# Editing a nanobody against a Streptococcaceae DUF3173 family protein

The binder covers a mostly helical surface of the target, a DUF3173 family protein from Streptococcaceae. Hydrophobic and charged side chains share this patch, and the adjoining loops add tyrosines. All structures and binding effects described here come from computational prediction, not from experiment.

Target sequence: MIILVDKNDLMQLTGYSKTQSQNLIRRAKEKLVLEGLDWYKNKAIGRVPILAVEEILGYPIRNDTIEDVEKVG

Starting nanobody: QVQLQESGGGLVQAGGSLRLSCKASGITGGILRMTWYRQAPGKERELVALIIDSDFIITVDSVKGRFTISRDNVQNTVYLEMNNLKPEDTAVYYCNALDRRTFREYWGQGTQVTVSS

Predicted structure:
């Protein structure tokens, strides 16, 4: 199971501003489109895999978020 | 061929200042994110500061107010202004860049910063 996050989830997890969290979602979608996931071109999609966000940031947001994926699965 | 070259490290007394530079060449799509990490002896590499685009800056709490990251898009260079340096800032500082077009990550070789009391 892939953990998906939206702007509000990122704000709560990181404490970053609304604008910063929106930027991360947008950049993650751009990366996913480059990887061939064309549905992320859809402006209405507001949720992305948390790992895509972490690749934009260059550091993990939370270890328990990743462990939660394993525990749920 | 992408190359990141750090410079500006060295030996400095506590309370002093240094300016680290990281010049990127070969990144034709532009730079999405520039990051400074550091690794002290016996410790894991840790984030120090990052800048995404020109306006999304993160600085970790331990250096907030003392270190400032900035970038020069004309010269493809990122800087780390380090003020009021403390012995605990002693580490090898690494520059990292994320290509805007390809999302590939590149690393510099590191520059040593040593802060003496």
């Amino acid at each position: 199971m892939i953990i998906l996050v939206d702007k509000n989830d990122l704000m709560q997890l990181t404490g970053y501003s609304k604008t910063q969290s929106q930027n991360l979602i947008r950049r993650a979608k751009e990366k996913l489109v480059l990887e061939g996931l064309d549905w992320y071109k859809n402006k209405a999609i507001g949720r992305v895999p948390i790992l895509a966000v972490e690749e934009i940031l260059g550091y993990p947001i939370r270890n328990d978020t990743i462990e939660d994926v394993e525990k749920v699965g | 061929q992408v190359q990141l070259q750090e410079s500006g490290g060295g030996l400095v007394q506590a309370g002093g200042s240094l300016r680290l530079s990281c010049k990127a060449s070969g990144i034709t799509g532009g730079i999405l994110r520039m990051t400074w990490y550091r690794q002290a002896p016996g410790k894991e590499r840790e984030l120090v500061a990052l800048i995404i685009d020109s306006d999304f800056i993160i600085t970790v709490d331990s250096v907030k107010g003392r270190f400032t990251i900035s970038r020069d898009n004309v010269q493809n260079t990122v800087y780390l202004e380090m003020n009021n340096l403390k012995p605990e800032d002693t580490a090898v500082y690494y520059c990292n860049a994320l290509d805007r077009r390809t999302f590939r990550e590149y690393w510099g070789q590191g520059t040593q910063v040593t802060v003496s009391s």

Residues are numbered sequentially along each chain, without an antibody numbering scheme. Every edit is made in the binder, and each candidate is compared with the current lead, initially the starting nanobody.

## Ile52 to Leu, Ser54 to Asp, Phe56 to Ser, Arg100 to Gly

In the binder's CDR2, Ile52 grazes target Asn23, Leu24, Ile56 and Leu57, Ser54 has no stable partner, and Phe56 rests against target Tyr16, Gln20 and Leu24. In CDR3, Arg100 sits near the target's likewise positive Arg27. The edited form is predicted to grip the target more tightly and becomes the current lead.

Binder Asp54 takes over from Asp53 in hydrogen bonding to target Asn23. Ser56 still lies against target Tyr16 and Gln20 and adds a hydrogen bond to the latter, while Leu52 and Gly100 make only faint contact. Nearby, the binder's Ile57 backbone bonds to target Tyr16, Ile58 meets target Leu57, and Leu50 leaves target Tyr59. Relief of charge repulsion and better polar pairing may both help, but no edit is isolated.

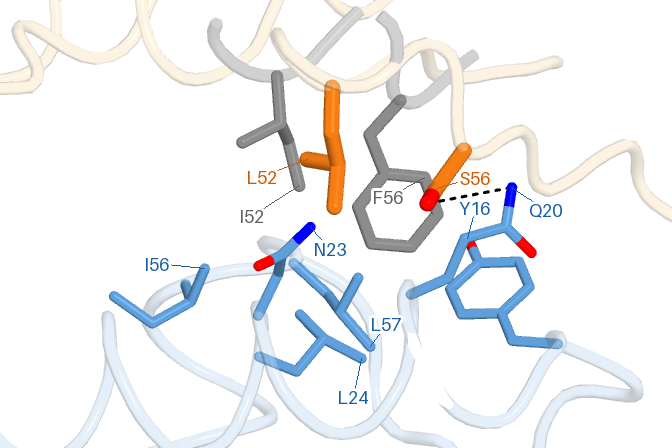
Phe56 to Ser and Ile52 to Leu near target Tyr16, Gln20 and Leu24, with old side chains gray, new ones orange and target residues blue. These views use one predicted model apiece and draw its polar contacts as dashes; the text goes by what most predictions agree on, which may be fewer bonds.

## Leu32 to Phe, Asp53 to Gln

Both binder residues engage target Arg27, Leu32 in CDR1 by packing and Asp53 in CDR2 through a salt bridge. I'd call this pair a heavy loser for predicted binding, and the lead stands.

The model cannot place this candidate reliably. Neutral glutamine cannot keep the salt bridge, and phenylalanine may crowd the same arginine.

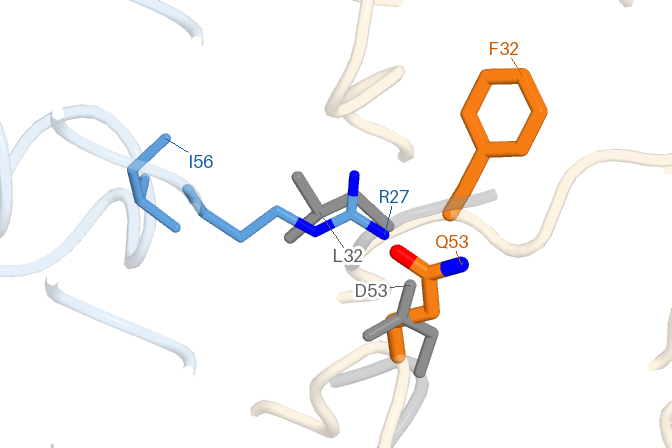
Asp53 to Gln and Leu32 to Phe, overlaid on the earlier pose beside target Arg27 and Ile56.

## Arg33 to Met, Phe103 to Tyr

Arg33 in CDR1 hydrogen bonds to the backbone of target Glu55, Ile56 and Leu57. Phe103 in CDR3 lies across target Glu30, Lys31, Leu34 and Ile56. If we introduce these edits, we see far looser predicted binding, so neither is kept.

No dependable complex emerges. Methionine's side chain cannot donate hydrogen bonds, a plausible cost, and tyrosine's hydroxyl may also fit poorly.

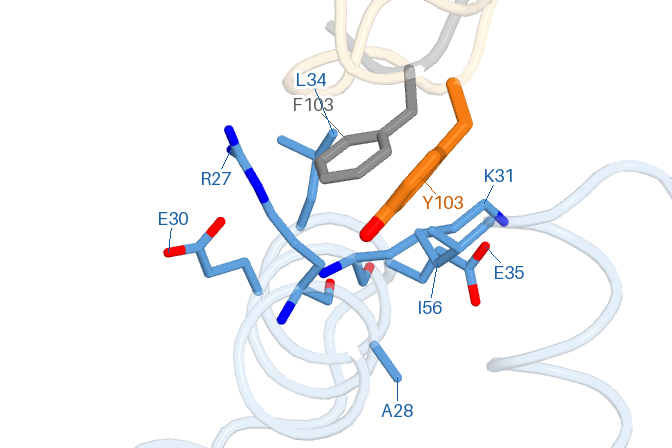
Phe103 to Tyr, overlaid on the earlier pose near target Glu30, Lys31, Leu34 and Ile56.

## Ile58 to Thr, Asp99 to Glu

Ile58 in CDR2 nestles against target Tyr16, Leu57 and Tyr59, while Asp99 in CDR3 has no lasting contact. These edits leave the modelled hold on the target far tighter, and this candidate becomes the current lead.

Binder Thr58 hydrogen bonds to target Tyr16 and Tyr59 and still packs against the latter. Binder Leu50 regains target Tyr59, although the Ile57 backbone bond is lost. Threonine probably suits this spot because it offers the tyrosines a hydroxyl while keeping some nonpolar surface. Glu99 still has no steady partner, but an indirect contribution remains possible.

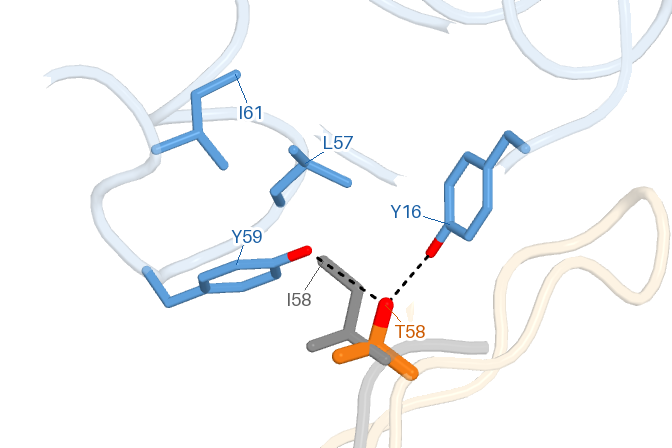
Ile58 to Thr among target Tyr16, Leu57, Tyr59 and Ile61.

## Arg33 to Tyr, Leu50 to Phe, Ser56 to Ala, Arg101 to Leu

Binder Arg33 bonds to the backbone of target Glu55 and Ile56, Leu50 meets target Tyr59, Ser56 bonds to target Gln20, and Arg101 in CDR3 brushes target Leu34. The complex bearing these edits is likely much looser than the lead's, by prediction, and they are dropped.

Its geometry is uncertain. Losing the arginine and serine hydrogen bonds could be responsible, as could crowding by the new rings.

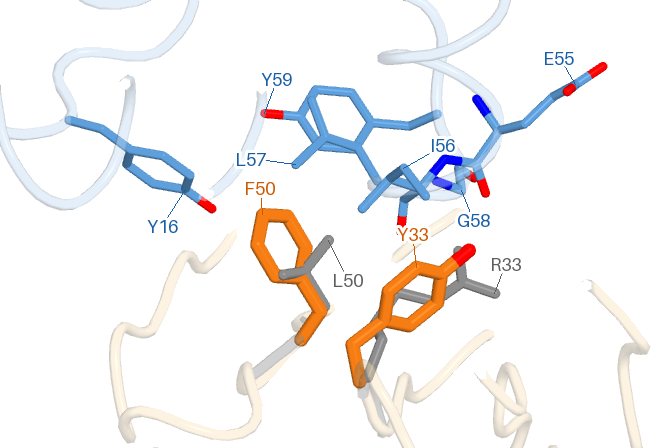
Arg33 to Tyr and Leu50 to Phe, overlaid on the earlier pose near target Glu55, Ile56 and Tyr59.

## Asp55 to Glu, Ser56 to Asp, Ile57 to Phe, Thr58 to Val

Along CDR2, Asp55 skims target Gln20 and Ser56 bonds to it, while Ile57 skims target Tyr16 and Thr58 bonds to both target tyrosines. This form is expected to grip far less tightly and is set aside.

It has no trustworthy placement. Valine keeps threonine's shape without its hydroxyl, so lost hydrogen bonding is one reasonable suspect.

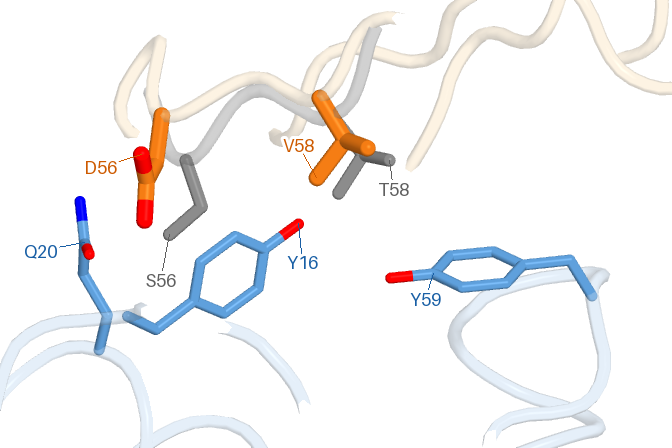
Thr58 to Val and Ser56 to Asp, overlaid on the earlier pose near target Tyr16, Gln20 and Tyr59.

## Asp54 to Asn, Ile57 to Tyr

Binder Asp54 hydrogen bonds to target Asn23, and binder Ile57 only just reaches target Tyr16. I'd call these edits a loser for computed binding, by a wide margin, and the lead stays.

The model settles on no clear arrangement. Asparagine can still hydrogen bond and Ile57 makes little contact, so the lead's contacts do not readily explain the drop.

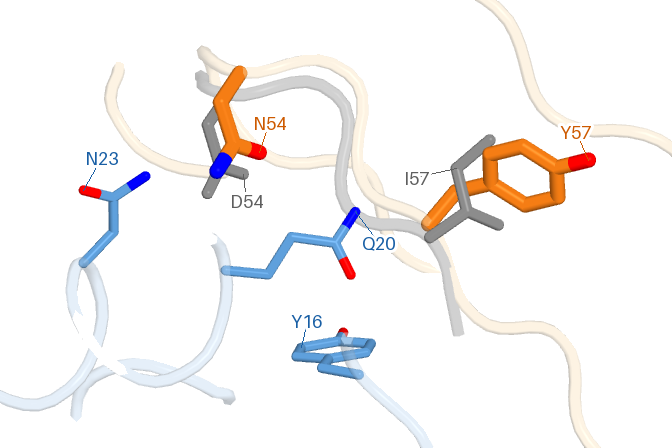
Ile57 to Tyr and Asp54 to Asn, overlaid on the earlier pose near target Tyr16, Gln20 and Asn23.

## Leu52 to Phe, Gly100 to Arg

Binder Leu52 lightly touches target Tyr16, Leu24, Ile56 and Leu57, and Gly100 grazes target Arg27. If we make these edits, predicted binding becomes much looser, so both are discarded.

The new contacts cannot be read reliably. Arginine may revive the repulsion with target Arg27, and leucine's light contacts need not mean there is room for a ring.

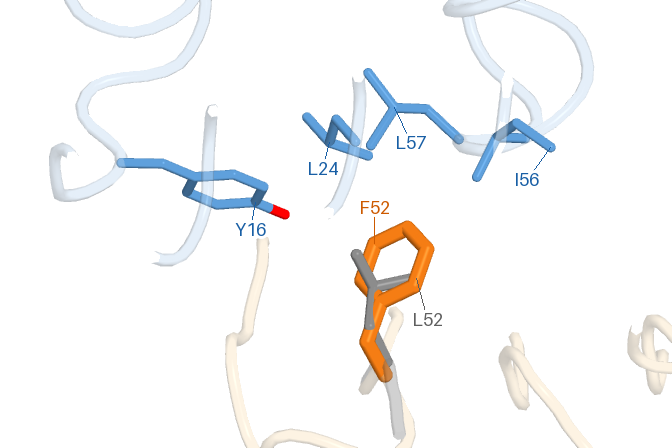
Leu52 to Phe, overlaid on the earlier pose among target Tyr16, Leu24, Ile56 and Leu57.

## Leu52 to Ile, Ser56 to Phe, Thr58 to Leu, Phe103 to Arg

Binder Leu52 skims the target's hydrophobic patch, Ser56 and Thr58 bond to target Gln20 and the tyrosines respectively, and Phe103 covers target Glu30, Lys31 and Ile56. The edits leave the computed hold far looser and are not carried forward.

No convincing pose results. Both CDR2 hydroxyls disappear and a charge replaces the CDR3 ring, either of which could hurt.

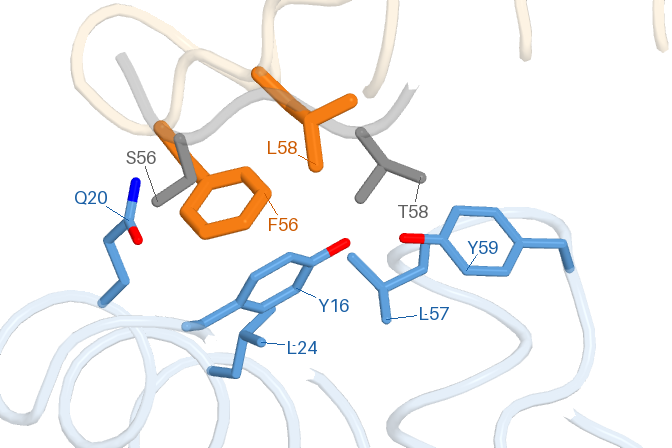
Ser56 to Phe and Thr58 to Leu with target Tyr16, Gln20 and Tyr59.

## Leu32 to Met, Arg33 to Ala, Leu50 to Glu, Ser56 to Gly

Binder Leu32 leans on target Arg27 and Ile56, Arg33 holds the target backbone, Leu50 meets target Tyr59, and Ser56 bonds to target Gln20. The modelled complex is likely far looser, so the lead is unchanged.

Placement is unreliable. Alanine and glycine remove hydrogen bonding side chains, and glutamate may be costly to bury against a tyrosine ring.

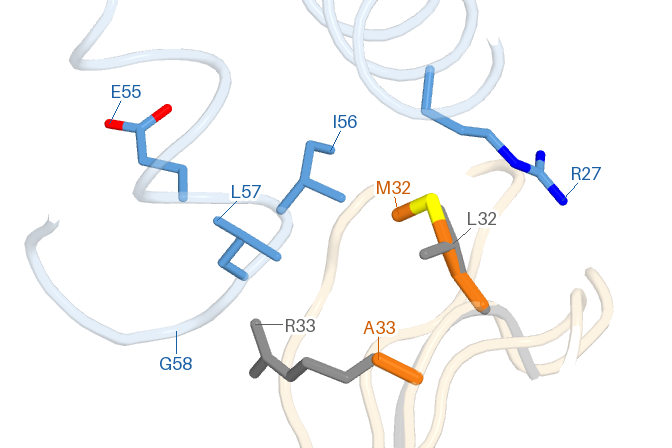
Leu32 to Met and Arg33 to Ala, overlaid on the earlier pose near target Arg27, Glu55 and Ile56.

## Leu98 to Phe, Phe103 to Trp

Both CDR3 residues press against target Ile56, and Phe103 also meets target Glu30 and Lys31. This bulkier form is predicted to grip much less tightly and is dropped.

Binder Phe98 keeps target Ile56, while Trp103 retains the old partners and adds target Arg27 and Leu34. These contacts do not explain the loss, though the larger rings may fit with strain. Touching more of the target does not guarantee a better prediction.

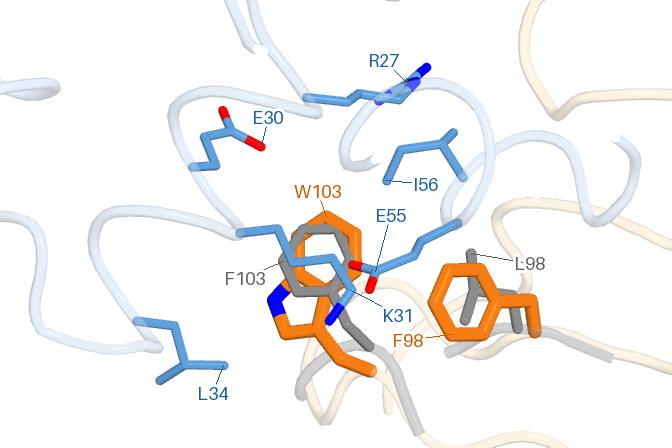
Phe103 to Trp and Leu98 to Phe near target Arg27, Glu30, Lys31, Leu34 and Ile56.

## Asp54 to Asn, Phe103 to Tyr

Binder Asp54 bonds to target Asn23, and Phe103 sits against target Glu30, Lys31 and Ile56. I'd call this conservative pair a major loser for predicted binding, and neither edit stays.

The bound arrangement is unresolved. Each edit also appears in an earlier, much poorer candidate, so either or both may be harmful, but neither is tested alone.

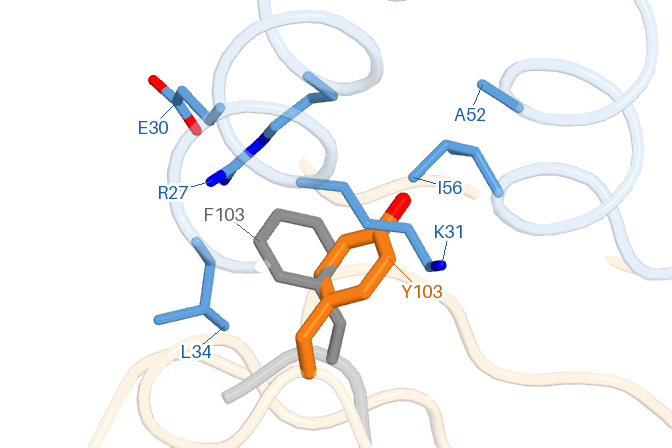
Phe103 to Tyr, overlaid on the earlier pose beside target Glu30, Lys31 and Ile56.

## Leu32 to Met, Thr58 to Ile

Binder Leu32 contacts target Arg27 and Ile56, while Thr58 bonds to target Tyr16 and Tyr59. If we introduce these edits, we see far looser computed binding, and the lead stands.

Met32 keeps leucine's partners, but Ile58 trades the tyrosine hydrogen bonds for packing against target Leu57. Binder Leu50 and Ser56 lose packing against target Tyr59 and Gln20 respectively, while binder Arg33 and Ile57 regain hydrogen bonds. This supports a role for threonine's hydroxyl, although methionine may share the blame.

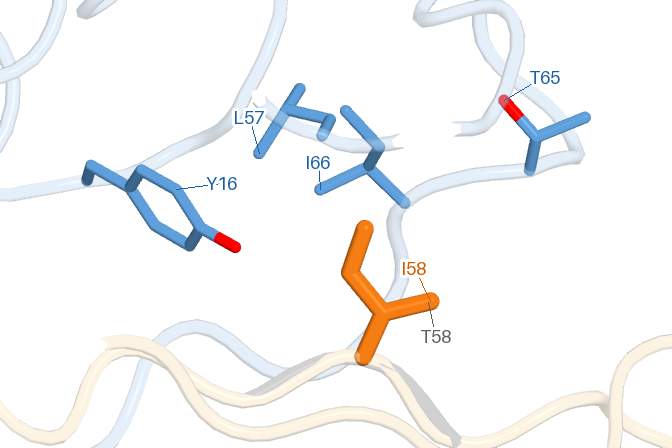
Thr58 to Ile near target Tyr16 and Leu57, with the old binder overlaid on the new pose.

## Thr58 to Asp, Gly100 to Phe

Binder Thr58 links the target tyrosines, and Gly100 lies at the edge of target Arg27. These edits leave the expected hold much looser and are rejected.

The model offers no firm pose. Aspartate is polar but lacks threonine's hydroxyl and methyl groups, so polarity alone may not suffice. Phenylalanine could also crowd CDR3.

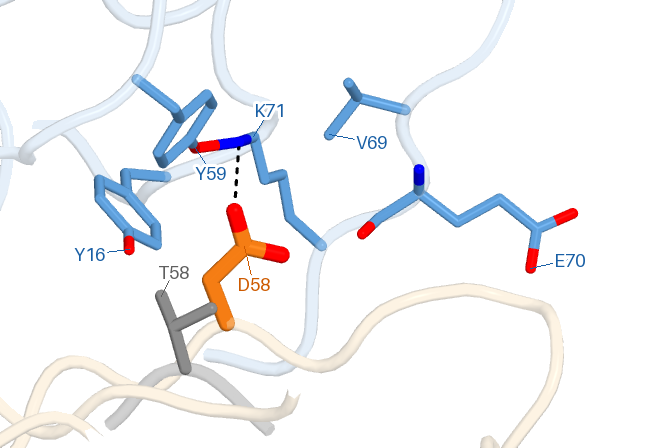
Thr58 to Asp with target Tyr16, Tyr59, Val69, Glu70 and Lys71.

## Ile57 to Phe, Arg101 to Leu

Binder Ile57 and Arg101 make only glancing contact, with target Tyr16 and Leu34 respectively. The predicted complex is likely far looser than with the current lead, which is retained.

No reliable structure emerges, and such faint contacts do not account for the result. An effect on loop shape is one possibility.

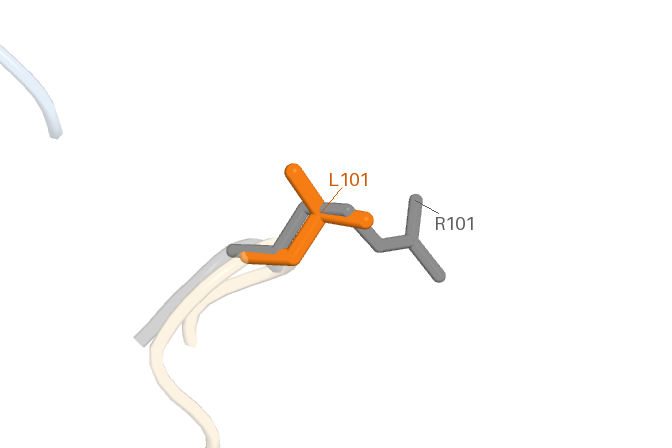
Arg101 to Leu, overlaid on the earlier pose, with no target residue close enough to draw.

## Ser56 to Arg, Arg101 to Asn

Binder Ser56 fits against target Tyr16 and bonds to target Gln20, while Arg101 brushes target Leu34. This form is modelled to grip far less tightly and is not kept.

The binder adopts a different pose, with Arg56 grazing target Tyr59 and the Asn101 backbone bonding to target Asn23. Arginine may be too long for serine's site, though either edit could drive the shift.

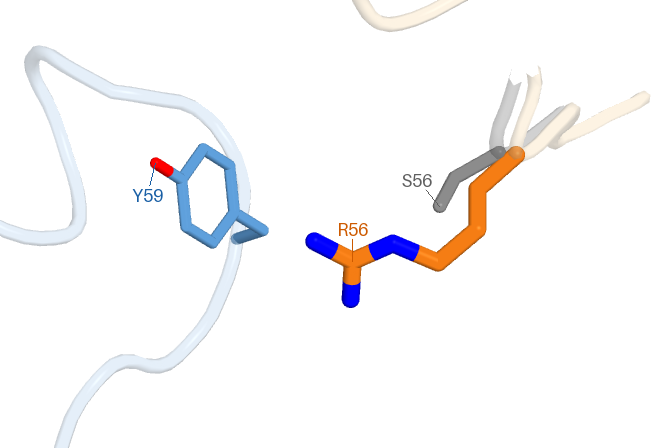
Ser56 to Arg near target Tyr59, with the old binder overlaid on the new pose.

## Ser56 to Phe, Gly100 to Arg, Phe103 to Arg, Glu105 to Asn

Binder Ser56 bonds to target Gln20. In CDR3, Gly100 skims target Arg27, Phe103 covers target Glu30, Lys31 and Ile56, and Glu105 has no consistent partner. I'd call this set a heavy loser for predicted binding, so the lead remains.

Its position on the target is uncertain. Added positive charge may repel target Arg27 and Lys31, compounding the loss of serine's hydrogen bond.

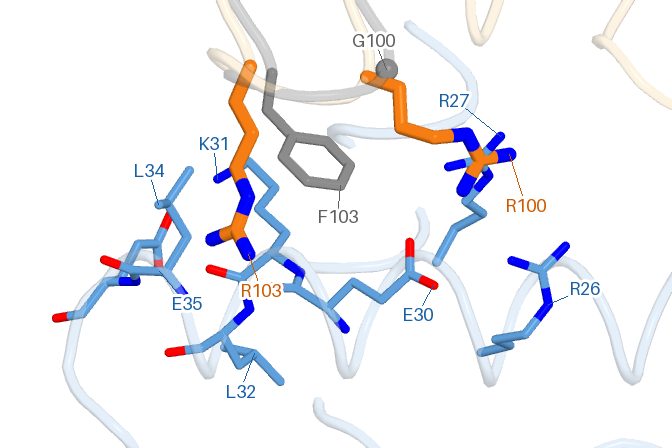
Phe103 to Arg and Gly100 to Arg, overlaid on the earlier pose near target Arg27, Glu30 and Lys31.

## The final design and what this target wants

The best design carries Ile52 to Leu, Ser54 to Asp, Phe56 to Ser, Ile58 to Thr, Asp99 to Glu and Arg100 to Gly. It is predicted to bind far better than the starting nanobody, with a confidently modelled interface.

Final sequence: QVQLQESGGGLVQAGGSLRLSCKASGITGGILRMTWYRQAPGKERELVALILDDDSITTVDSVKGRFTISRDNVQNTVYLEMNNLKPEDTAVYYCNALEGRTFREYWGQGTQVTVSS

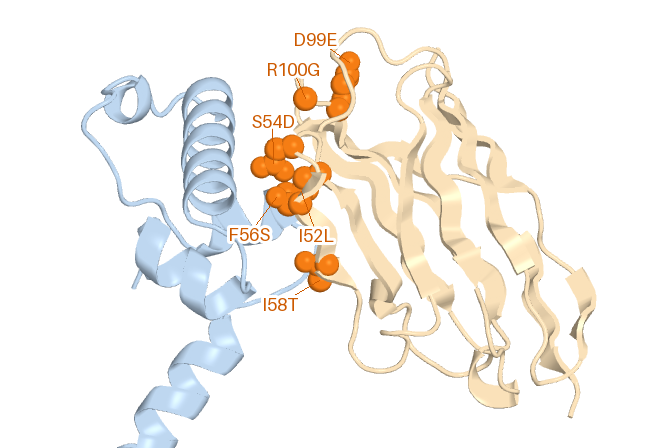
The whole final complex, with the target pale blue, the binder pale orange and side chains that differ from the start as orange spheres.

The predictions favor compact polar side chains in the binder's CDR2: Thr58 bonding to target Tyr16 and Tyr59, Ser56 to target Gln20, Asp54 to target Asn23, and Asp53 pairing with target Arg27. The target's backbone at Glu55 and Ile56 takes hydrogen bonds from binder Arg33, and at Gly58 from framework Tyr37.

Nonpolar packing completes the interface. Binder Leu47 and Leu50 meet target Tyr59, while binder Leu32, Leu98 and Phe103 gather around target Ile56. Binder position 100, beside target Arg27, appears best kept small and uncharged.

The predictions disfavor candidates that remove these hydrogen bonding groups, enlarge the packing residues or bring positive charge near target Arg27. Because every candidate combines edits, these preferences are inferences about individual positions, with the clearest support for threonine at binder position 58.